Biochemist: The target is a HotDog ACOT-type domain-containing protein, possibly just one domain of it: MPEQWYEPQLISTHICKTKDVGTHGNLFGGVMLAWLDEAGAALAAQVADTGRVVTRHISDISFTAPSRPGQIIKIYGKVIQIGTTSVKIAIEARRHSVYNGTQKSICQCVMTFVRIDGDGEPVPIAPHVHNKIKKEK

The binder is a nanobody, numbered sequentially, and it starts as: EVQLVESGGGLVQPGGSLRLSCAASGGTGDYLVSGWFRQAPGKEREFVAAILVRSGVAAYADSVKGRFTISADNSKNTAYLQMNSLKPEDTAVYYCAKLTYSYDYDWGQGTLVTVSS

Computed backbone of the complex, before any changes:
Amino acid sequence: MPEQWYEPQLISTHICKTKDVGTHGNLFGGVMLAWLDEAGAALAAQVADTGRVVTRHISDISFTAPSRPGQIIKIYGKVIQIGTTSVKIAIEARRHSVYNGTQKSICQCVMTFVRIDGDGEPVPIAPHVHNKIKKEK
Amino acid sequence: EVQLVESGGGLVQPGGSLRLSCAASGGTGDYLVSGWFRQAPGKEREFVAAILVRSGVAAYADSVKGRFTISADNSKNTAYLQMNSLKPEDTAVYYCAKLTYSYDYDWGQGTLVTVSS
Repeated sequence: MPEQWYEPQLISTHICKTKDVGTHGNLFGGVMLAWLDEAGAALAAQVADTGRVVTRHISDISFTAPSRPGQIIKIYGKVIQIGTTSVKIAIEARRHSVYNGTQKSICQCVMTFVRIDGDGEPVPIAPHVHNKIKKEK
Repeated sequence: EVQLVESGGGLVQPGGSLRLSCAASGGTGDYLVSGWFRQAPGKEREFVAAILVRSGVAAYADSVKGRFTISADNSKNTAYLQMNSLKPEDTAVYYCAKLTYSYDYDWGQGTLVTVSS
């Protein structure tokens, strides 16, 4: 498990639908933002061993290629930092070809998720999570 | 029936500023994302900015980064787009869109922004 955190992990797979892109045929940023946020939160929750995480920050999203209805979109995430109360995740959406398995990056960002208590206040990431991340073998 | 109403469009000189508003009326207005899109004549509709309604976290197209700011007032079910340092290439009809939790869009009818001397 710790070795997999050095490489992007597949978190979710979507089919770009006509409703996702409106009448003009390109996947648009609102749907993508929602997919990235859900994927990032799921990975952050899994890594931090808690269901109580909230999105704190997203870097500017860079849309590097278009996507059209019918295309397969795979969301990958990689933990890049564990802070005192936070998990920072590099997230990338890729368009996936079912014919040859090649992929093209279509969207990238970095998101920060914060662990919270029942009142919504930031709380420290558990020490065992930090040990798990730093473990070499 | 939910209605999205944009306002704040108009004519402005290059380097100027405008603030667009998008209010949802009728129905509950339970939205996951509020966003802005624009379409210049003869071009495809393009993404401008979006904000996650609950967290307030925003994302922007590269062409407007640093110049435009999206925000939301959840108590009024209203999204705003502050547009600074406007350029002639920002001339377009600007559409508000809001993504429901079932991943369906509600769209406004658009407001025209013209950036010209």

Where does it sit?

Structural biologist: On the target's helical stretch from Gly30 to Glu38, with Lys19, His24 and Phe28 nearby, and along its strand and loop from Thr55 to Phe63. Every structure and binding effect here is computed, not measured. Mutations go into the nanobody's best version so far, the template.

Biochemist: The first round changes alanine 50 to tryptophan and alanine 59 to tryptophan in CDR2, and leucine 99 to asparagine in CDR3. A gain or a loss?

Structural biologist: A large predicted loss, with no reliable binding pose. Ala50 lies near target Gly30 and Leu33, Ala59 against target Leu33 and Ile61, and Leu99 against target Val31. Crowding or lost hydrophobic contact could be responsible.

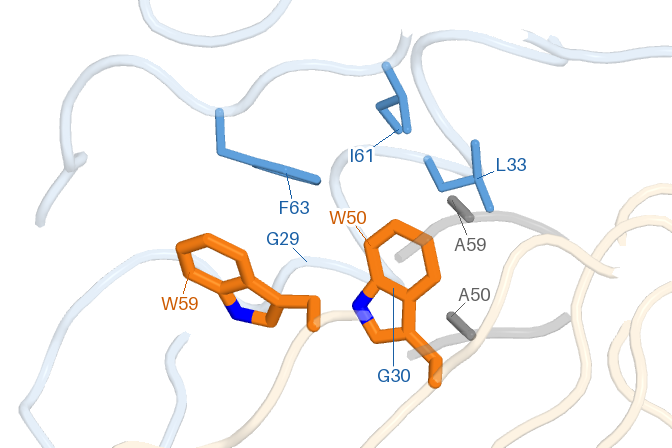
Alanine 50 and alanine 59 to tryptophan near target Gly30, Leu33 and Ile61, with old side chains gray, new ones orange and target residues blue. Dashes in these pictures mark polar contacts in a single prediction; the description keeps to bonds found in a majority of the models.

Biochemist: Is alanine 97 to tryptophan, in CDR3, favourable?

Structural biologist: Yes, it is predicted to be. Alanine makes no lasting contact, whereas tryptophan reaches target Gly29 and Gly30. Glycines leave backbone exposed, which probably suits a flat ring. Framework Phe37 also picks up target His24, and Arg45 hydrogen-bonds to it. Trp97 joins the template.

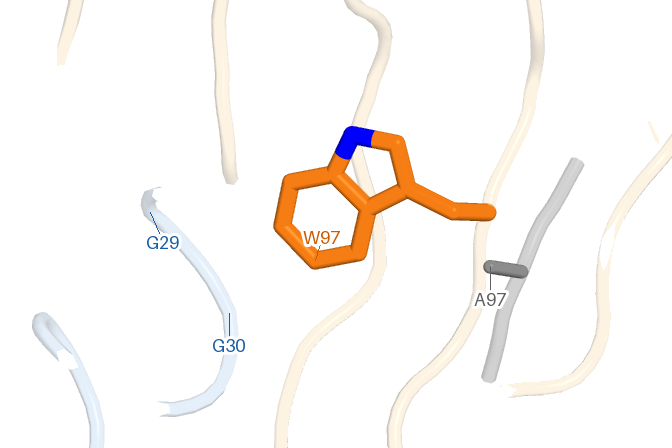
Alanine 97 to tryptophan, with target Gly29 and Gly30.

Biochemist: Up, down or flat: binding after leucine 99 to valine?

Structural biologist: Far down, in the prediction. Both side chains touch target Gly30 and Val31, so local contacts explain little. Phe37 and Arg45 lose those new links to target His24, suggesting that the shorter branch changes how the nanobody settles.

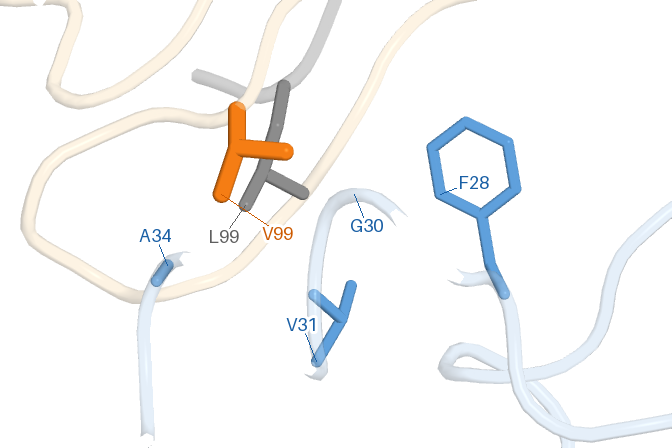
Leucine 99 to valine, with target Gly30 and Val31.

Biochemist: Do leucine 32 to methionine, serine 55 to aspartate and tyrosine 105 to phenylalanine make a gain or a loss?

Structural biologist: A large computed loss. In CDR1, Met32 keeps leucine's contact with target Ala34, and in CDR2, Asp55 gains a hydrogen bond to the target's Thr55 backbone. Phe105, in CDR3, lacks the hydroxyl for bonding to the backbone of target Gly30 and Val31, and shifts toward target Asp20 and Gly22. No single mutation can be blamed.

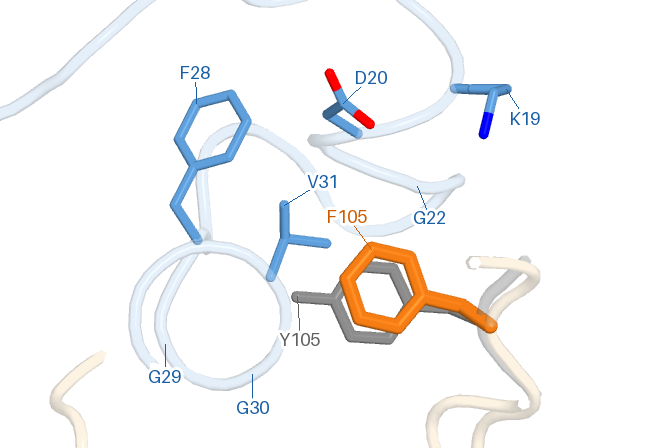
Tyrosine 105 to phenylalanine, with target Asp20, Gly22, Gly30 and Val31.

Biochemist: Is tyrosine 103 to phenylalanine, also in CDR3, a favourable change?

Structural biologist: No, it is modelled as unfavourable. The ring still rests on target Val31, Ala34 and Trp35, but the hydrogen bond to target Glu38 disappears. In this template, the hydroxyl seems to help.

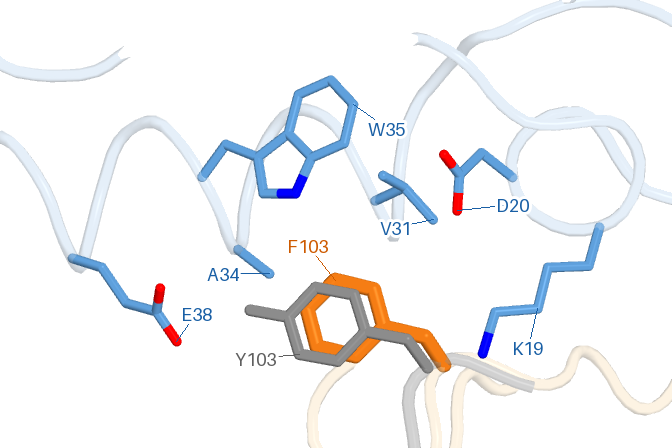
Tyrosine 103 to phenylalanine, with target Val31, Ala34, Trp35 and Glu38.

Biochemist: Up, down or flat after leucine 52 to aspartate, tyrosine 103 to glutamate and tyrosine 105 to asparagine?

Structural biologist: Predicted binding falls steeply, and no convincing complex forms. Leu52, in CDR2, normally touches target Leu33, Asp37, Thr55 and Ile58. The mutations strip hydrophobic surface and would put acids near target Asp37 and Glu38, inviting repulsion.

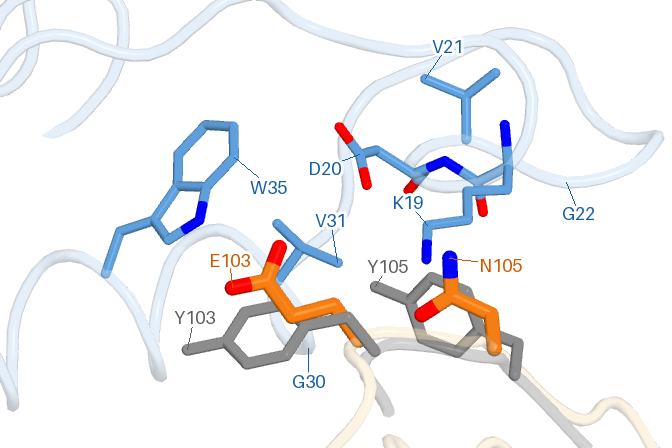
Tyrosine 103 to glutamate and tyrosine 105 to asparagine, overlaid on the template's pose, with target Lys19, Val31 and Trp35.

Biochemist: Serine 55 to glutamate, tyrosine 103 to isoleucine and tyrosine 105 to tryptophan: gain or loss?

Structural biologist: A heavy predicted loss, with the pose uncertain. Ser55 only grazes target Thr55, but both tyrosines hydrogen-bond to the target's helix. Replacing them together may remove too much support.

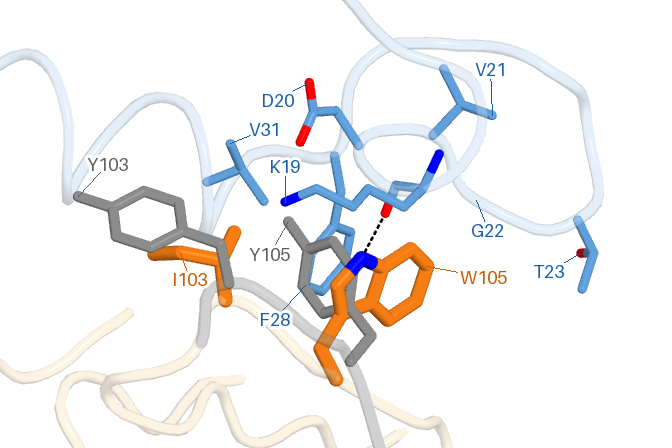
Tyrosine 105 to tryptophan and tyrosine 103 to isoleucine, with target Lys19, Phe28 and Val31.

Biochemist: Is it favourable to change tryptophan 97 to tyrosine, leucine 99 to phenylalanine and tyrosine 103 to lysine?

Structural biologist: No, strongly unfavourable by computation, and the placement is unreliable. These CDR3 residues cover target Gly29 through Val31 and the helix beyond, so a continuous patch changes shape at once.

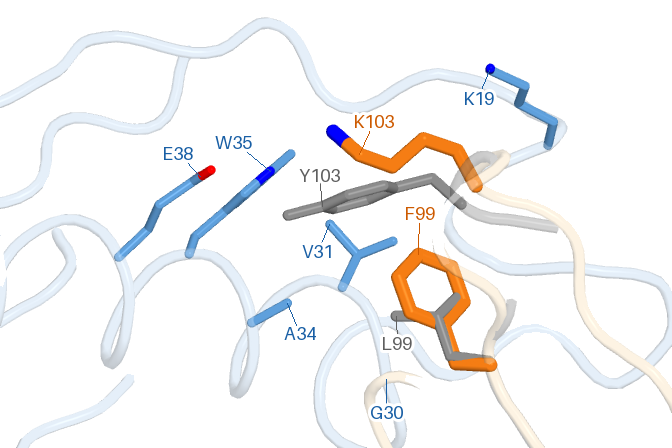
Tyrosine 103 to lysine and leucine 99 to phenylalanine, with target Gly30, Val31, Trp35 and Glu38.

Biochemist: Up, down or flat with serine 55 to leucine, valine 57 to tryptophan and tyrosine 103 to glutamate?

Structural biologist: Sharply down in the model, again without a dependable pose. Val57, in CDR2, lies along the target strand from Thr55 to Ile58, where tryptophan may not fit. Glu103 would also face target Glu38, so the cause is unresolved.

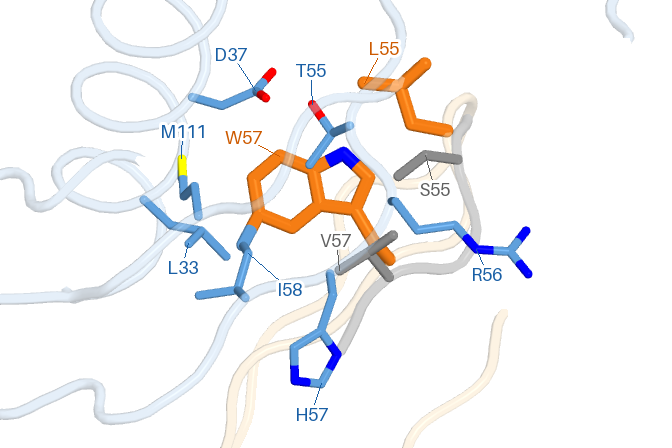
Valine 57 to tryptophan and serine 55 to leucine, with target Thr55, Arg56, His57 and Ile58.

Biochemist: Are valine 33 to methionine, alanine 58 to tryptophan and tyrosine 105 to threonine a gain or a loss?

Structural biologist: Seemingly neither; predicted binding is about the same. Met33, in CDR1, extends valine's contact with target Gly30 to target Leu33 and Ala34, and Trp58, in CDR2, reaches target His57. Thr105 gives up tyrosine's backbone hydrogen bonds and merely brushes target Val31. These effects may cancel, and the template stays.

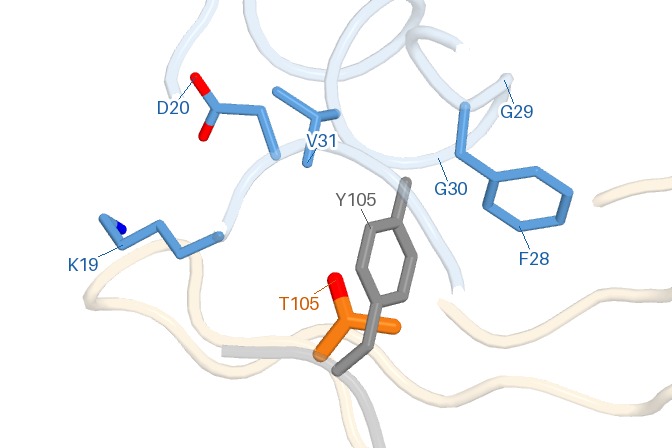
Tyrosine 105 to threonine, with target Gly30 and Val31.

Biochemist: Is tyrosine 103 to lysine favourable by itself?

Structural biologist: No, predicted binding weakens. Lysine might seem a partner for target Glu38, but no salt bridge appears, and it only skims target Lys19, Ala34 and Trp35. Tyrosine's packing and hydrogen bond go unreplaced.

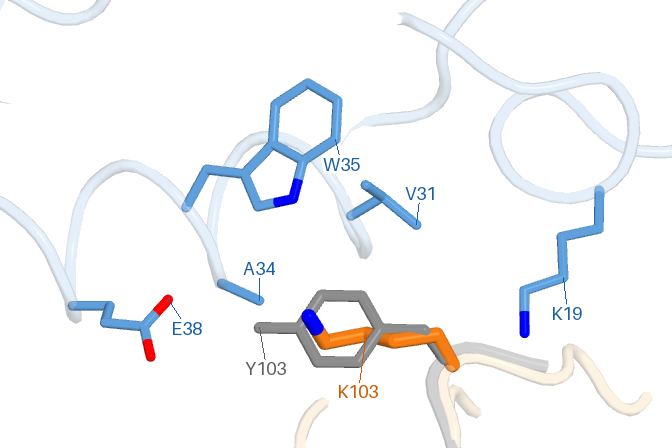
Tyrosine 103 to lysine, with target Lys19, Ala34, Trp35 and Glu38.

Biochemist: Up, down or flat after valine 33 to isoleucine, threonine 100 to aspartate and aspartate 104 to glutamate?

Structural biologist: Up, as predicted by the model. Ile33 adds hydrophobic contact with target Leu33 and Ala34. In CDR3, position 100 makes no stable contact either way, and Glu104 loses aspartate's salt bridge to target Lys19, though Tyr103 gains a backbone hydrogen bond to that lysine. Ile33 is a plausible contributor, but it isn't tested alone. All three enter the template.

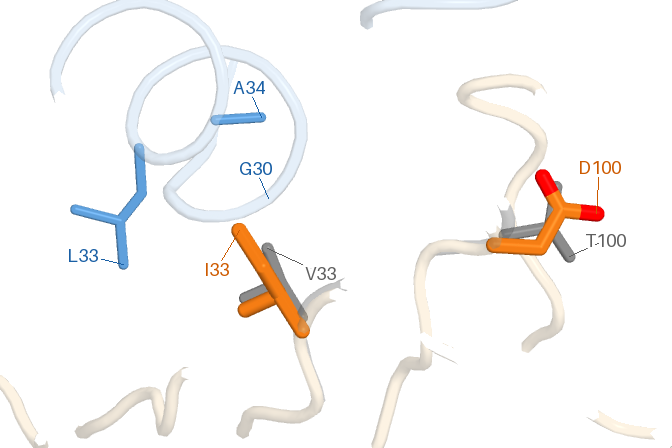
Valine 33 to isoleucine and threonine 100 to aspartate, with target Gly30, Leu33 and Ala34.

Biochemist: Leucine 32 to tyrosine, tyrosine 103 to leucine and tyrosine 105 to threonine: gain or loss?

Structural biologist: A predicted gain. Where leucine barely reaches target Ala34, Tyr32 lies against it and hydrogen-bonds to target Asp37. Glu104 now forms a salt bridge with target Lys19, and framework Phe47 meets target Phe28. Leu103 and Thr105 surrender the tyrosines' hydrogen bonds and touch only lightly, so the new contacts apparently compensate. All three are carried forward.

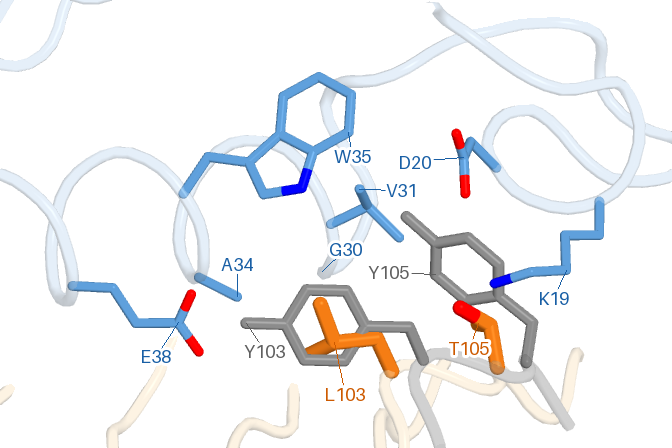
Tyrosine 103 to leucine and tyrosine 105 to threonine, with target Lys19, Val31, Trp35 and Glu38.

Biochemist: Are tyrosine 32 to isoleucine, valine 57 to isoleucine and leucine 99 to proline favourable?

Structural biologist: No, the prediction is far worse, with no credible pose. Isoleucine cannot supply Tyr32's hydrogen bond to target Asp37, Ile57 adds bulk against the target strand, and proline may distort CDR3. Any could contribute.

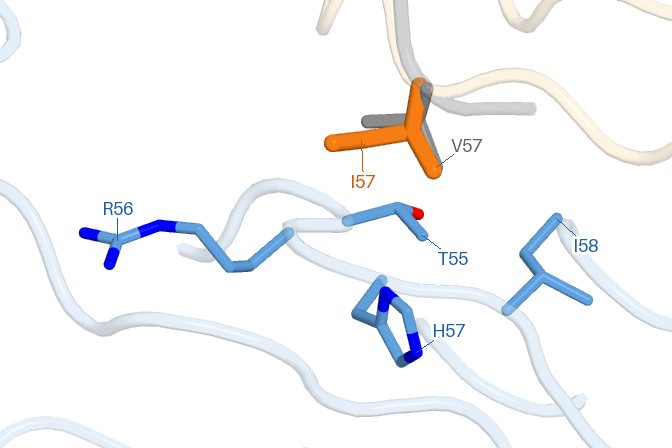
Valine 57 to isoleucine, with target Thr55, Arg56, His57 and Ile58.

Biochemist: Up, down or flat for leucine 99 to phenylalanine alone?

Structural biologist: Far down, by computation. The ring keeps target Gly30 and Val31 and adds target Ala34, while Phe47 loses target Phe28. Since the smaller valine also fares badly, this position probably needs leucine's particular shape.

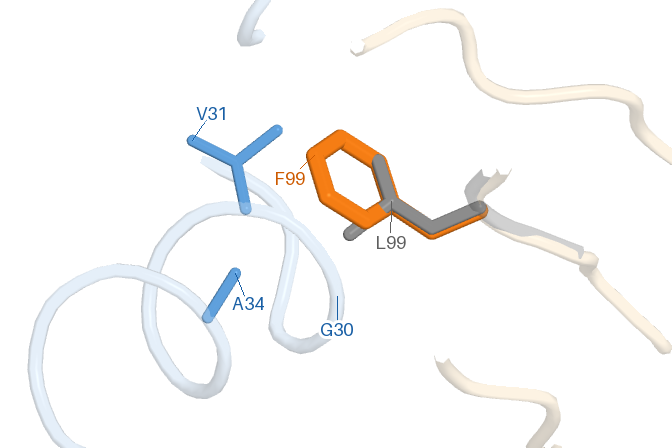
Leucine 99 to phenylalanine, with target Gly30, Val31 and Ala34.

Biochemist: Do tyrosine 32 to arginine, tryptophan 97 to alanine and leucine 103 to tyrosine bring a gain or a loss?

Structural biologist: A large modelled loss, although Arg32 forms salt bridges with target Asp37 and Glu38, and Tyr103 recovers its hydrogen bond to that glutamate. Ala97 abandons target Gly29 and Gly30, and framework contacts with target His24 and Phe28 slip. Losing tryptophan is a likely cause, given its benefit alone.

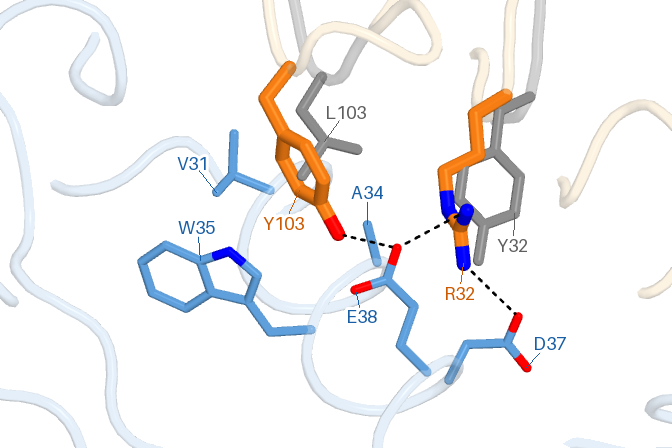
Leucine 103 to tyrosine and tyrosine 32 to arginine, with target Ala34, Asp37 and Glu38.

Biochemist: Is valine 57 to leucine favourable alongside leucine 99 to tyrosine and leucine 103 to tryptophan?

Structural biologist: No, predicted binding is much poorer. Leu57 keeps valine's strand contacts, and Trp103 hardly engages. Tyr99 trades target Gly30 for Ala34, while framework Phe37 and Tyr95 lose target His24. That fits a poor tolerance for rings at 99, without isolating it.

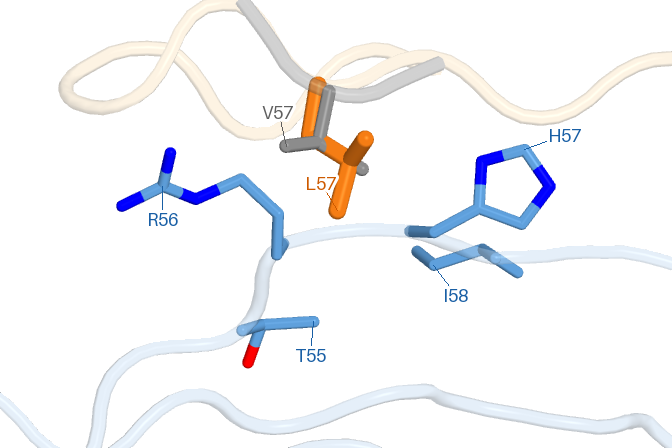
Valine 57 to leucine, with target Thr55, Arg56, His57 and Ile58.

Biochemist: Up, down or flat after leucine 52 to asparagine, alanine 58 to isoleucine and threonine 105 to isoleucine?

Structural biologist: Well down in the prediction, with no trustworthy pose. Ala58 and Thr105 scarcely touch the target, whereas Leu52 rests on target Thr55 and Ile58. A polar amide may suit that spot poorly, though the other mutations could matter.

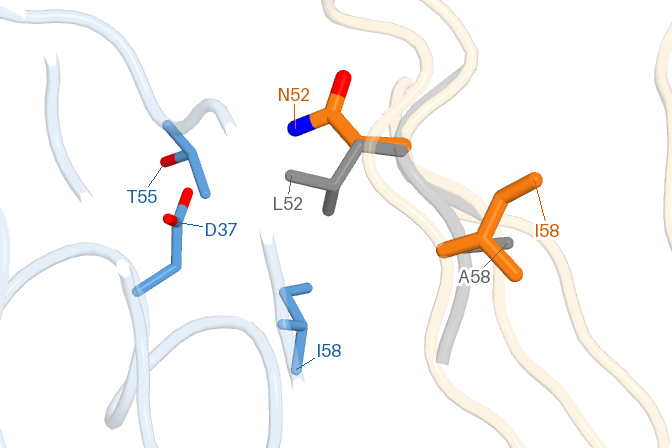
Leucine 52 to asparagine and alanine 58 to isoleucine, overlaid on the template's pose, with target Asp37, Thr55 and Ile58.

Biochemist: Which design comes out best?

Structural biologist: The one carrying Tyr32, Ile33, Trp97, Asp100, Leu103, Glu104 and Thr105. It has a confidently modelled interface and is predicted to bind far better than the start: EVQLVESGGGLVQPGGSLRLSCAASGGTGDYYISGWFRQAPGKEREFVAAILVRSGVAAYADSVKGRFTISADNSKNTAYLQMNSLKPEDTAVYYCWKLDYSLETDWGQGTLVTVSS

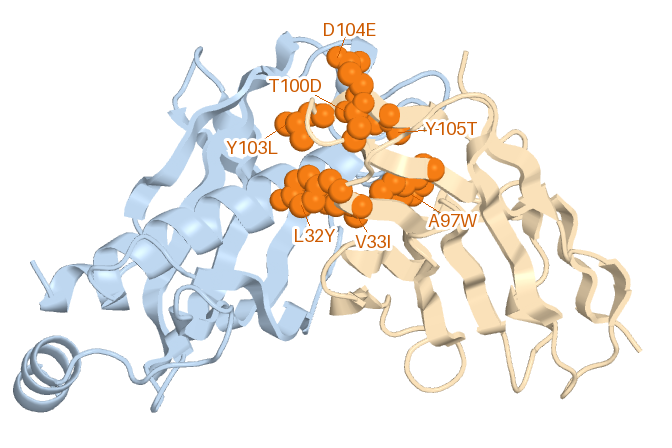
The final complex, with the target pale blue, the nanobody pale orange and side chains that differ from the start as orange spheres.

Biochemist: So what does this target want from a binder?

Structural biologist: The predictions most clearly favour tryptophan at 97 over target Gly29 and Gly30, and leucine at 99 against target Gly30 and Val31. With support only from combined mutations, they favour hydrophobic Ile33 on target Leu33 and Ala34, Tyr32 bonding to target Asp37, and an acid at 104 facing target Lys19.

Aliphatic Leu52, Val57 and Ala59 cover the target's strand and Ile61. Framework Phe37, Arg45, Phe47, Tyr95 and Trp107 gather around target His24 and Phe28, and several poorer variants loosen that cluster.

The predictions discourage resizing Leu99, shrinking Trp97, or swapping Tyr103 alone for phenylalanine or lysine, although leucine serves there in the final combination. Every variant with a polar residue at 52 or a larger one at 57 also fares badly, always alongside other mutations. Extra salt bridges do not appear to make up for lost packing at the centre.